# Side-chain swaps in a minibinder against a nucleotidyl transferase domain

The starting design is a helical minibinder of 71 residues, and the prediction cannot say with confidence how it sits on its target, a nucleotidyl transferase domain-containing protein from Gammaproteobacteria. All structures and outcomes here are computed, and none comes from an experiment.

Target sequence: MNAVILAAGFGRRLLPLTKDIPKPLLKVRGKNLIDYHIESLSKAGIGKIIINTHYLPELIEDHVSEKYQGLDIQFSREDKILGTGGGLKQAASLLNDDPILVINTDNFLEEDYKKFINNSSSRVFVCKDKNGDFDIQDGKVKVGADKTYRFIGISIVKKSDILEVGHDEFDYWQDYLKLKAIDGNLLAEEIDFNCYHVGTIESLNNINHE

Starting binder sequence: SPLSAYLRDARDLEEARELFYRAAEELPEAMREGFEANVDDIMRFLSLVEDDDSVETREEARRKLRFYLDY

Modelled complex:
């Protein structure tokens, strides 16, 4: 199984921290956010990692290339805004194997990443959240019902399914996963460990002050 | 936001263009350059909606507006 780390976003809600530092290089408990993901993927036995870049791409690419010379890491640099879905689609075109483990860098996880790759079924990983976005019914995401779960930014997708999307610029959740959920076709796996959203200065400070 | 209001009622392309560029002014330069490179593409696509008033074309225009507003 190959992995894609989604690292192209602006991190606008983390301004002014992200003015000169891309979100994947922000420190979480003294370590770069992207380094947690790369090292956890390597420990889980992931052979090839694609990292998409757009905002301040040289900072990400130079850091990763210098620190992880012994790993099979390839960059998918984006010349314009593609979104998480468009970025994933471009990165997927560089891979020969199915399925793809997709990691959004806006989450911090205290868990062994082997738990995500136990089987190859296309699915999203979710956690309970009282401020969530959807419900889970019969192992599937249910939009428009109780809102006690959220997508944690980790999923498994078939390369062929993402390449078949008719947009080149799109959001992975809004323009793809949510539509599959509305159609009753989005499988979910609930995690039973801490997952922290790294989306605002407040959330980052809360994680760092534990 | 003003751009979210345009998404609901896309009647004035000149006003929409002004709102996009005004929203970009408060971004760091590196973010603004990436954002503005896409604005011309979205404005060209919105002008096609006036020539092709199909449901599919209008829905795609609204999806593109939401996409750029939320990025």
């Amino acid at each position: 199984m190959n992995a894609v780390i989604l690292a192209a976003g602006f991190g606008r809600r983390l301004l002014p921290l992200t003015k000169d530092i891309p979100k994947p290089l922000l420190k979480v408990r003294g370590k770069n956010l992207i380094d947690y993901h790369i090292e956890s993927l390597s420990k889980a036995g992931i052979g090839k990692i694609i990292i998409n870049t757009h905002y301040l791409p040289e900072l990400i690419e130079d850091h990763v290339s210098e620190k992880y010379q012994g790993l099979d890491i390839q960059f998918s640099r984006e010349d314009k805004i593609l979104g998480t879905g468009g970025g994933l689609k471009q990165a997927a075109s560089l891979l020969n194997d199915d399925p793809i483990l997709v990691i959004n860098t806006d989450n911090f996880l205290e868990e062994d990443y082997k738990k995500f790759i136990n089987n190859s079924s296309s699915r999203v990983f979710v956690c309970k959240d009282k401020n969530g976005d959807f419900d889970i019914q019969d192992g599937k995401v249910k939009v428009g019902a109780d809102k006690t779960y959220r997508f944690i930014g980790i999923s498994i997708v078939k390369k062929s399914d993402i390449l078949e999307v008719g947009h080149d610029e799109f959001d992975y959740w809004q323009d793809y996963l949510k539509l599959k959920a509305i159609d009753g076709n989005l499988l979910a796996e609930e995690i039973d460990f801490n997952c922290y959203h790294v989306g605002t200065i407040e959330s980052l400070n809360n994680i760092n002050h534990e | 936001s003003p751009l979210s209001a345009y998404l609901r009622d896309a009647r004035d392309l000149e006003e929409a263009r002004e709102l996009f560029y005004r929203a970009a002014e408060e971004l760091p330069e590196a973010m603004r350059e990436g954002f503005e490179a896409n604005v011309d593409d979205i404005m060209r696509f919105l002008s096609l909606v006036e020539d092709d008033d199909s449901v599919e074309t209008r829905e795609e225009a609204r999806r593109k507006l939401r996409f750029y507003l939320d990025y």

Each step makes one swap in the binder and compares the result with the reference, meaning the best design so far.

## Helices 3 and 4 and the end of the chain

Step 1 swaps R to Q at position 66, in helix 4, and comes out behind in the prediction. Glutamine stays polar but gives up arginine's positive charge and some of its reach. Neither design is placed reliably on the target, so we cannot point to a lost contact. R66 stays.

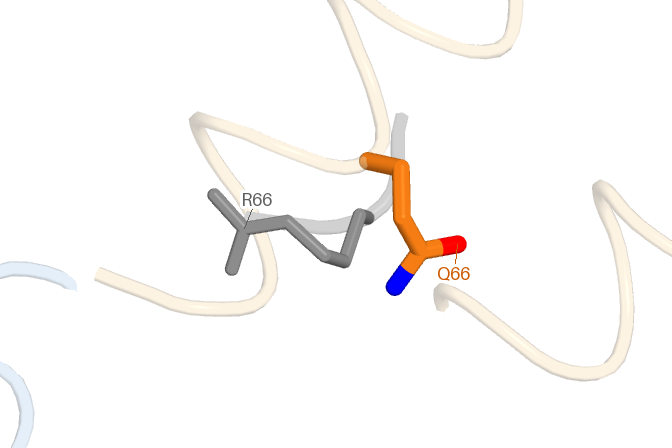
R to Q at position 66, with the old binder laid onto the new pose, the old side chain gray and the new one orange; target residues, blue in the close-ups, are too distant to appear here. Dashes in these pictures mark polar contacts in a single prediction; some don't hold up in repeat predictions, and the text doesn't count them.

Step 2, E to R at position 33 in helix 3, leaves predicted affinity about the same. The arginine finds no consistent partner on the target, which may be why even a charge reversal matters so little. The swap is not kept.

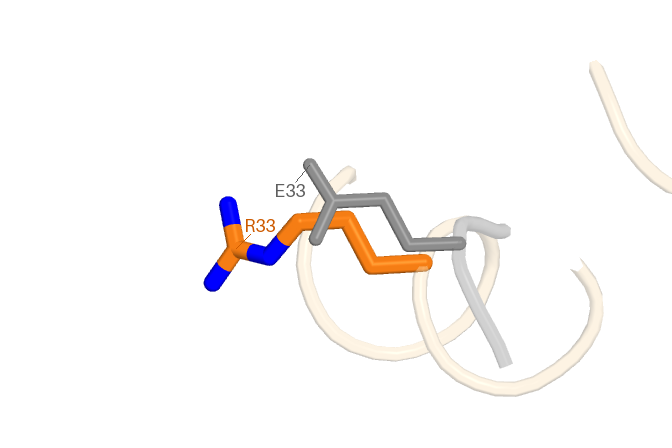
E to R at position 33, with no target residue near enough to draw.

In step 3, M to H at position 31, also in helix 3, gives a poorer predicted binder. A flexible, greasy side chain becomes a stiffer, more polar ring. That could indicate a preference for something hydrophobic, but with both poses uncertain, contacts cannot confirm it. M31 is retained.

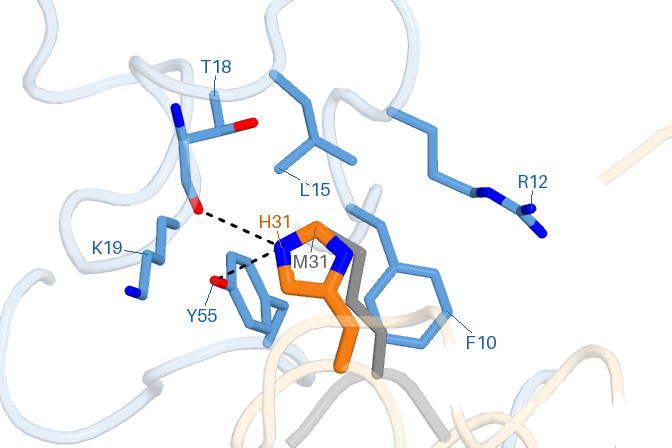
M to H at position 31, with target residues F10, R12, L15, T18, K19 and Y55.

Step 4 changes Y to V at position 71, the loop residue that ends the binder, and is predicted to be tolerated, with no real gain or loss. The valine makes no lasting contact with the target. Since the reference has no settled pose, this says little about what tyrosine could do in a well-seated binder. The reference keeps Y71.

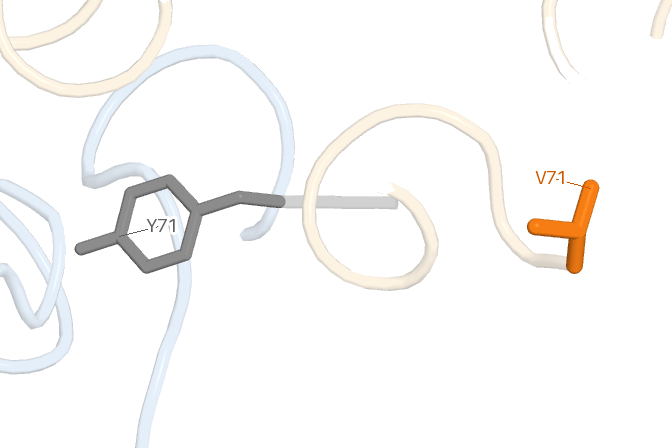
Y to V at position 71, with the old binder laid onto the new pose and no target residue within drawing range.

With R to N at position 63, in helix 4, step 5 has lower predicted affinity. Asparagine is neutral and much shorter than arginine, so either charge or length could matter. There is no dependable geometry on either side of the comparison to explain the drop, and the starting design remains the reference.

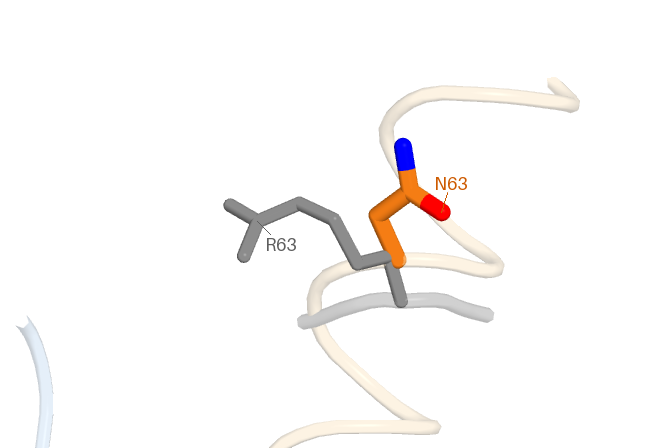
R to N at position 63, with the old binder superposed on the new pose and no target residue close enough to show.

Step 6 swaps F to M at position 67, one turn further along helix 4, and comes out ahead in the prediction. The binder now has a pose we can read, with M67 resting against target L82, G83, E169 and F170. Methionine is hydrophobic like phenylalanine, but narrower and able to bend, so it plausibly fits where these two target loops meet better than a rigid ring does. We cannot tell what F67 touches, so that remains an inference. M67 is carried forward in the new reference.

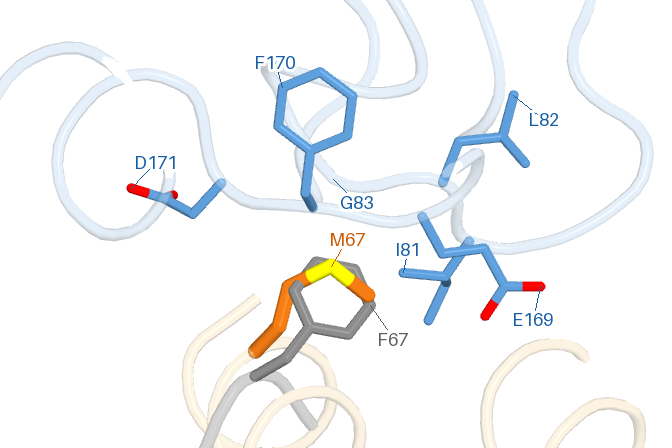
F to M at position 67, with target residues I81, L82, G83, E169, F170 and D171.

## Position 63 on helix 4

Step 7, R to Q at position 63, is predicted to be damaging. In the reference, binder R63 lies against target H167 and D175. It hydrogen bonds to H167 and to the backbone of target E169, and forms a salt bridge with D175. Glutamine can donate hydrogen bonds, but it is shorter and cannot supply the charge, which may be why the variant's placement becomes uncertain. R63 stays.

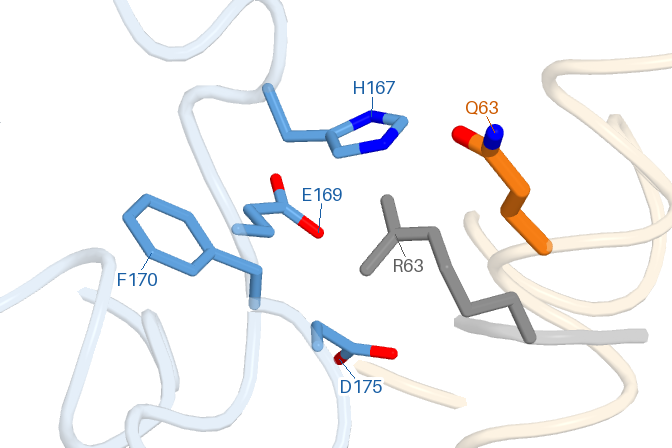
R to Q at position 63, with the variant laid onto the earlier design's pose beside target H167, E169, F170 and D175.

Step 8 tries R to H at position 63 and yields a poorer predicted binder. The arginine's network around target H167, E169 and D175 gives way to an unresolved pose. Histidine is mostly uncharged at neutral pH and has limited reach. It shares these traits with asparagine and glutamine, suggesting that this site needs a long, positively charged side chain. The reference is unchanged.

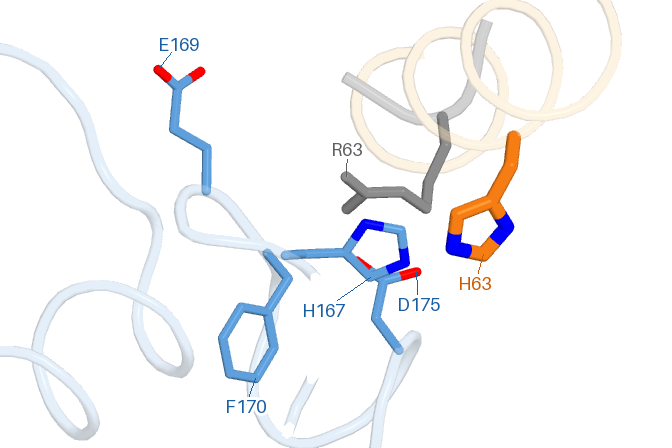
R to H at position 63, with the variant superposed on the earlier design's pose and target H167, E169, F170 and D175 drawn.

## The loop before helix 3 and the end of helix 4

In step 9, P to L at position 28, in the loop before helix 3, comes out about level in the prediction. The proline touches target L15 and K19, whereas the leucine holds no regular contact, and the binder shifts. Binder L27 leaves target R12, and binder M31 leaves target F10 and L15. In exchange, binder F45 meets target F10 and the backbone of binder Y68 hydrogen bonds to target R12, although binder D52 also approaches the like charge of target E169. The gains and losses seem to cancel, and P28 is kept.

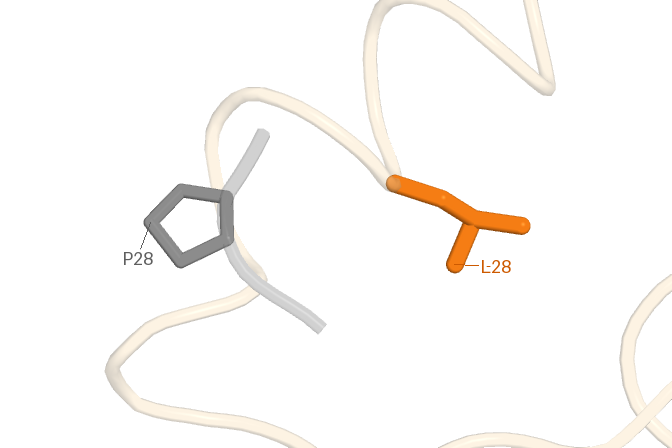
P to L at position 28, with the old binder laid onto the new pose and no target residue near enough to appear.

Step 10 swaps Y to K at position 68, in helix 4, and predicted affinity is lower. The tyrosine leans on target I81, while the lysine variant has no well-defined position on the target. A positive charge might look attractive with target E169 nearby, but a broad ring is probably a better partner for the hydrophobic isoleucine than a thin, charged chain. Y68 remains.

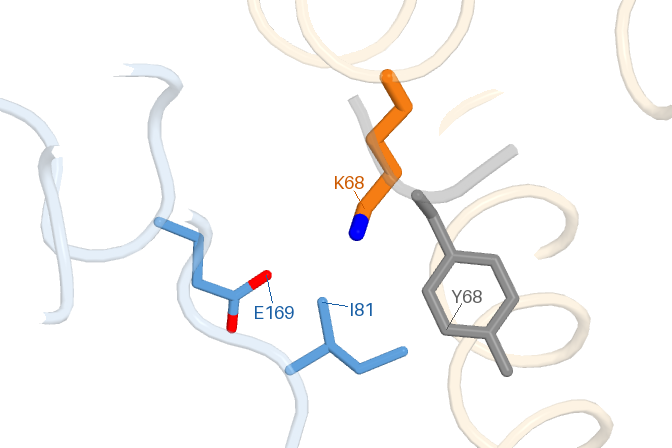
Y to K at position 68, with the variant laid onto the earlier design's pose next to target I81 and E169.

## The face of helix 3

Step 11, F to L at position 35 in helix 3, gives a better predicted binder. The phenylalanine only grazes target F10, whereas the leucine settles against both F10 and I81 of the target. Elsewhere, binder M67 adds contact with target D171 and the backbone of binder Y68 hydrogen bonds to target R12, while binder K64 loses its salt bridge to target E169. The smaller, branched side chain may let the helix sit more comfortably on this hydrophobic patch. L35 joins M67 in the reference.

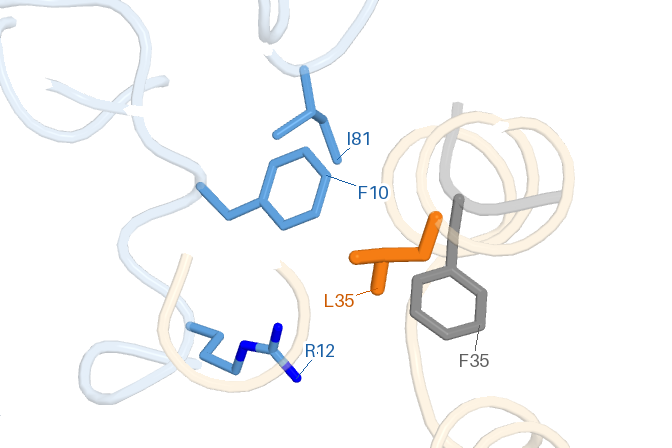
F to L at position 35, with target residues F10, R12 and I81.

Step 12 changes N to H at position 38, a turn further along helix 3, and comes out far ahead in the prediction. The asparagine hydrogen bonds to the backbone of target I81. Histidine preserves that bond and also lays its ring against target K80 and I81, so the likely benefit is added surface contact with the polar anchor intact.

The rest of the interface adjusts too, and may contribute. Binder K64 regains its salt bridge with target E169, and the backbone of binder Y71 hydrogen bonds to target R12. Binder E60 loses a hydrogen bond to target H167, and binder L35 loses its contacts with target F10 and I81, a reminder that the contacts accompanying one gain need not survive another. H38 is carried forward with L35 and M67.

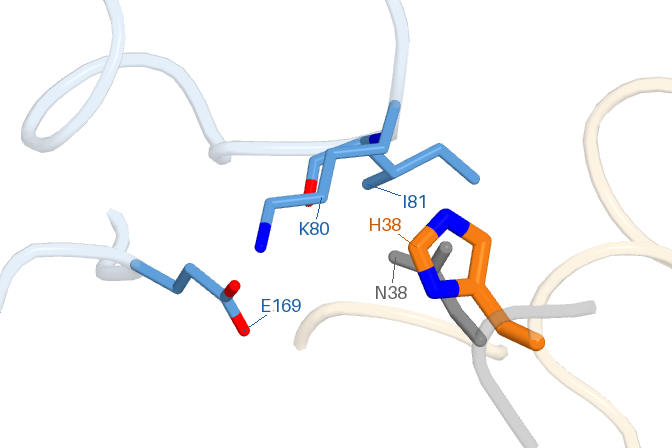
N to H at position 38, with target residues K80, I81 and E169.

In step 13, M to S at position 31 is predicted to be severely damaging. In the reference, this methionine near the start of helix 3 nestles among target F10, R12, L15, T18 and Y55. With serine, the binder no longer docks convincingly. Serine is small and polar, and the larger but also polar histidine falls behind in step 3, so a long, pliable hydrophobic chain seems to be what suits this site. M31 stays.

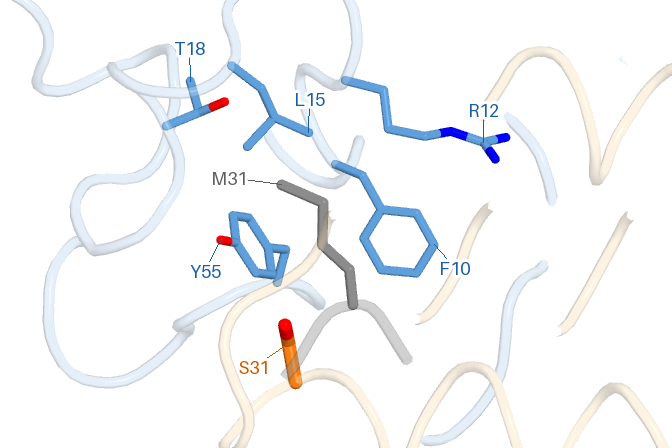
M to S at position 31, with target residues F10, R12, L15, T18 and Y55.

## Around target I81 and the neighbouring loops

Step 14 swaps Y to R at position 68, and predicted affinity is far lower. In the current reference, the tyrosine both covers target I81 and hydrogen bonds to target E169. Arginine could in principle pair with that glutamate, yet the variant finds no trustworthy pose. Together with the lysine result, this suggests that a positive charge is no substitute for the aromatic ring here. Y68 is retained.

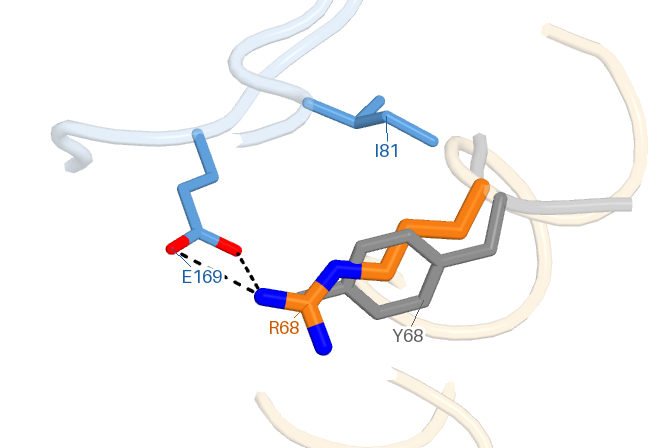
Y to R at position 68, with target residues I81 and E169.

Step 15, H to L at position 38, makes a much poorer predicted binder. Leucine still touches target I81, but loses the hydrogen bond to its backbone and the contact with target K80. Binder L27 gains contact with target R12. Binder Y71 meets target A8 and trades its backbone hydrogen bond to target R12 for one to the backbone of target F10. These additions evidently do not compensate. Of the three residues seen at position 38, only histidine offers both packing and a hydrogen bond, which probably explains its advantage, and it stays.

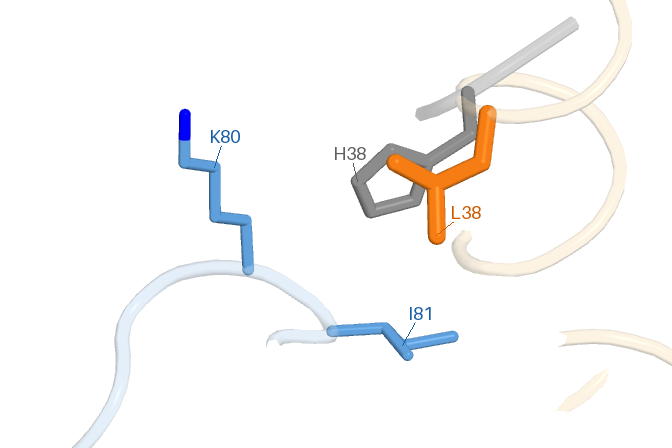
H to L at position 38, with target residues K80 and I81.

With R to D at position 63, step 16 comes out far behind in the prediction. The arginine's hydrogen bonds to target H167 and the E169 backbone disappear, and its salt bridge is replaced by a negative charge close to target D175. Binder L27 picks up target R12 and binder K64 bonds to the backbone of target E169, without rescuing the design. Repulsion on top of lost contacts would fit a larger drop than the neutral replacements show, though those are compared with earlier references. R63 is kept.

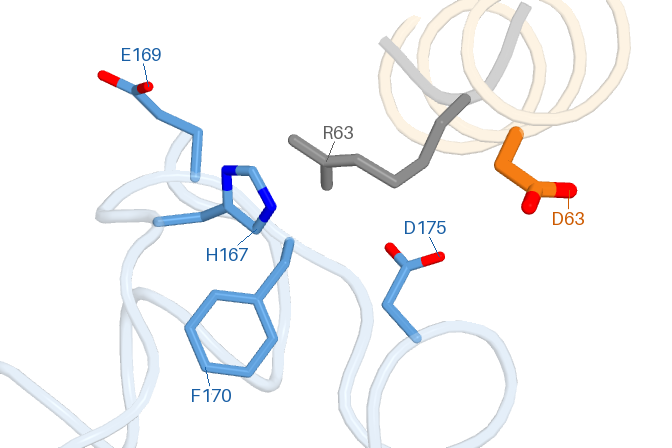
R to D at position 63, with target residues H167, E169, F170 and D175.

Step 17 swaps Y to N at position 71, and predicted affinity is much lower. The tyrosine is tucked among target G9, F10, H54, I81 and G83. It hydrogen bonds to the backbone of target A8, while its own backbone bonds to target R12. Asparagine is probably too small to fill that space, and the pose becomes doubtful. Valine is tolerated here in step 4, perhaps because the starting design has no established seat to lose, so a neutral result on one background need not hold on another. Y71 stays.

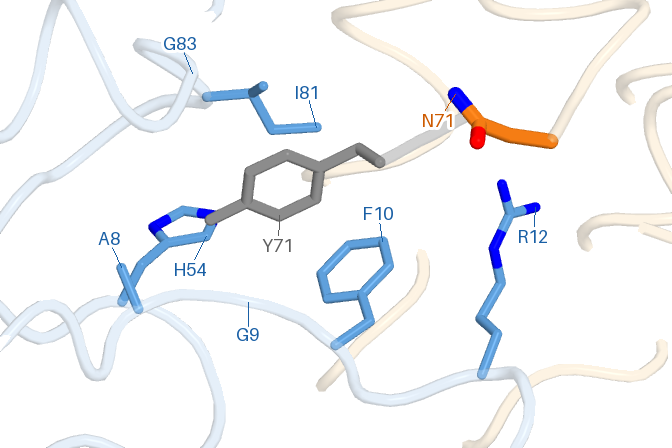
Y to N at position 71, with the variant laid onto the earlier design's pose among target A8, G9, F10, R12, H54, I81 and G83.

## The interface as a whole

The best design is the one from step 12, carrying F to L at position 35, N to H at position 38 and F to M at position 67. It is a far better predicted binder than the start, and its interface is modelled with confidence.

Final binder sequence: SPLSAYLRDARDLEEARELFYRAAEELPEAMREGLEAHVDDIMRFLSLVEDDDSVETREEARRKLRMYLDY

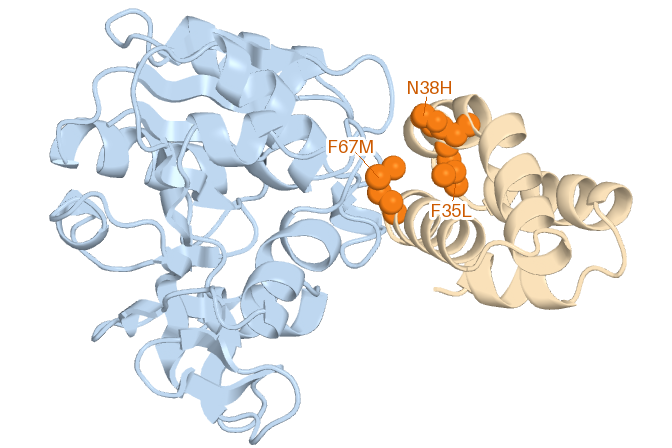
The whole final complex, with the target pale blue, the binder pale orange and the side chains changed from the start, L35, H38 and M67, as orange spheres.

The target offers a site built mostly of loops, with hydrophobic patches, accessible backbone and an acidic edge. Against the hydrophobic parts, the predictions favor flexible, nonpolar side chains: methionine at binder position 31, by target F10, L15 and Y55, and at position 67, by target L82 and F170. Binder P28 and A30 flank M31, with P28 touching target L15 and K19 and A30 touching target Y55. Leucine is preferred to phenylalanine at position 35, although the final contacts do not explain why.

Around target I81, the predictions favor rings that both pack and hydrogen bond: histidine at binder position 38 and tyrosine at 68 and 71. Nearby, the backbone of binder L69 and Y71 engages target R12. Along the acidic edge, long, positive side chains are favored, most clearly binder R63 against target D175. Binder R66 also pairs with D175 and touches target Q174, and binder K64 pairs with target E169.

The predictions argue against shorter, neutral or acidic residues at position 63, polar replacements at 31, a purely hydrophobic side chain at 38 and a small polar one at 71. They also discourage trading the ring at 68 for a positive charge, even with a target acid close by.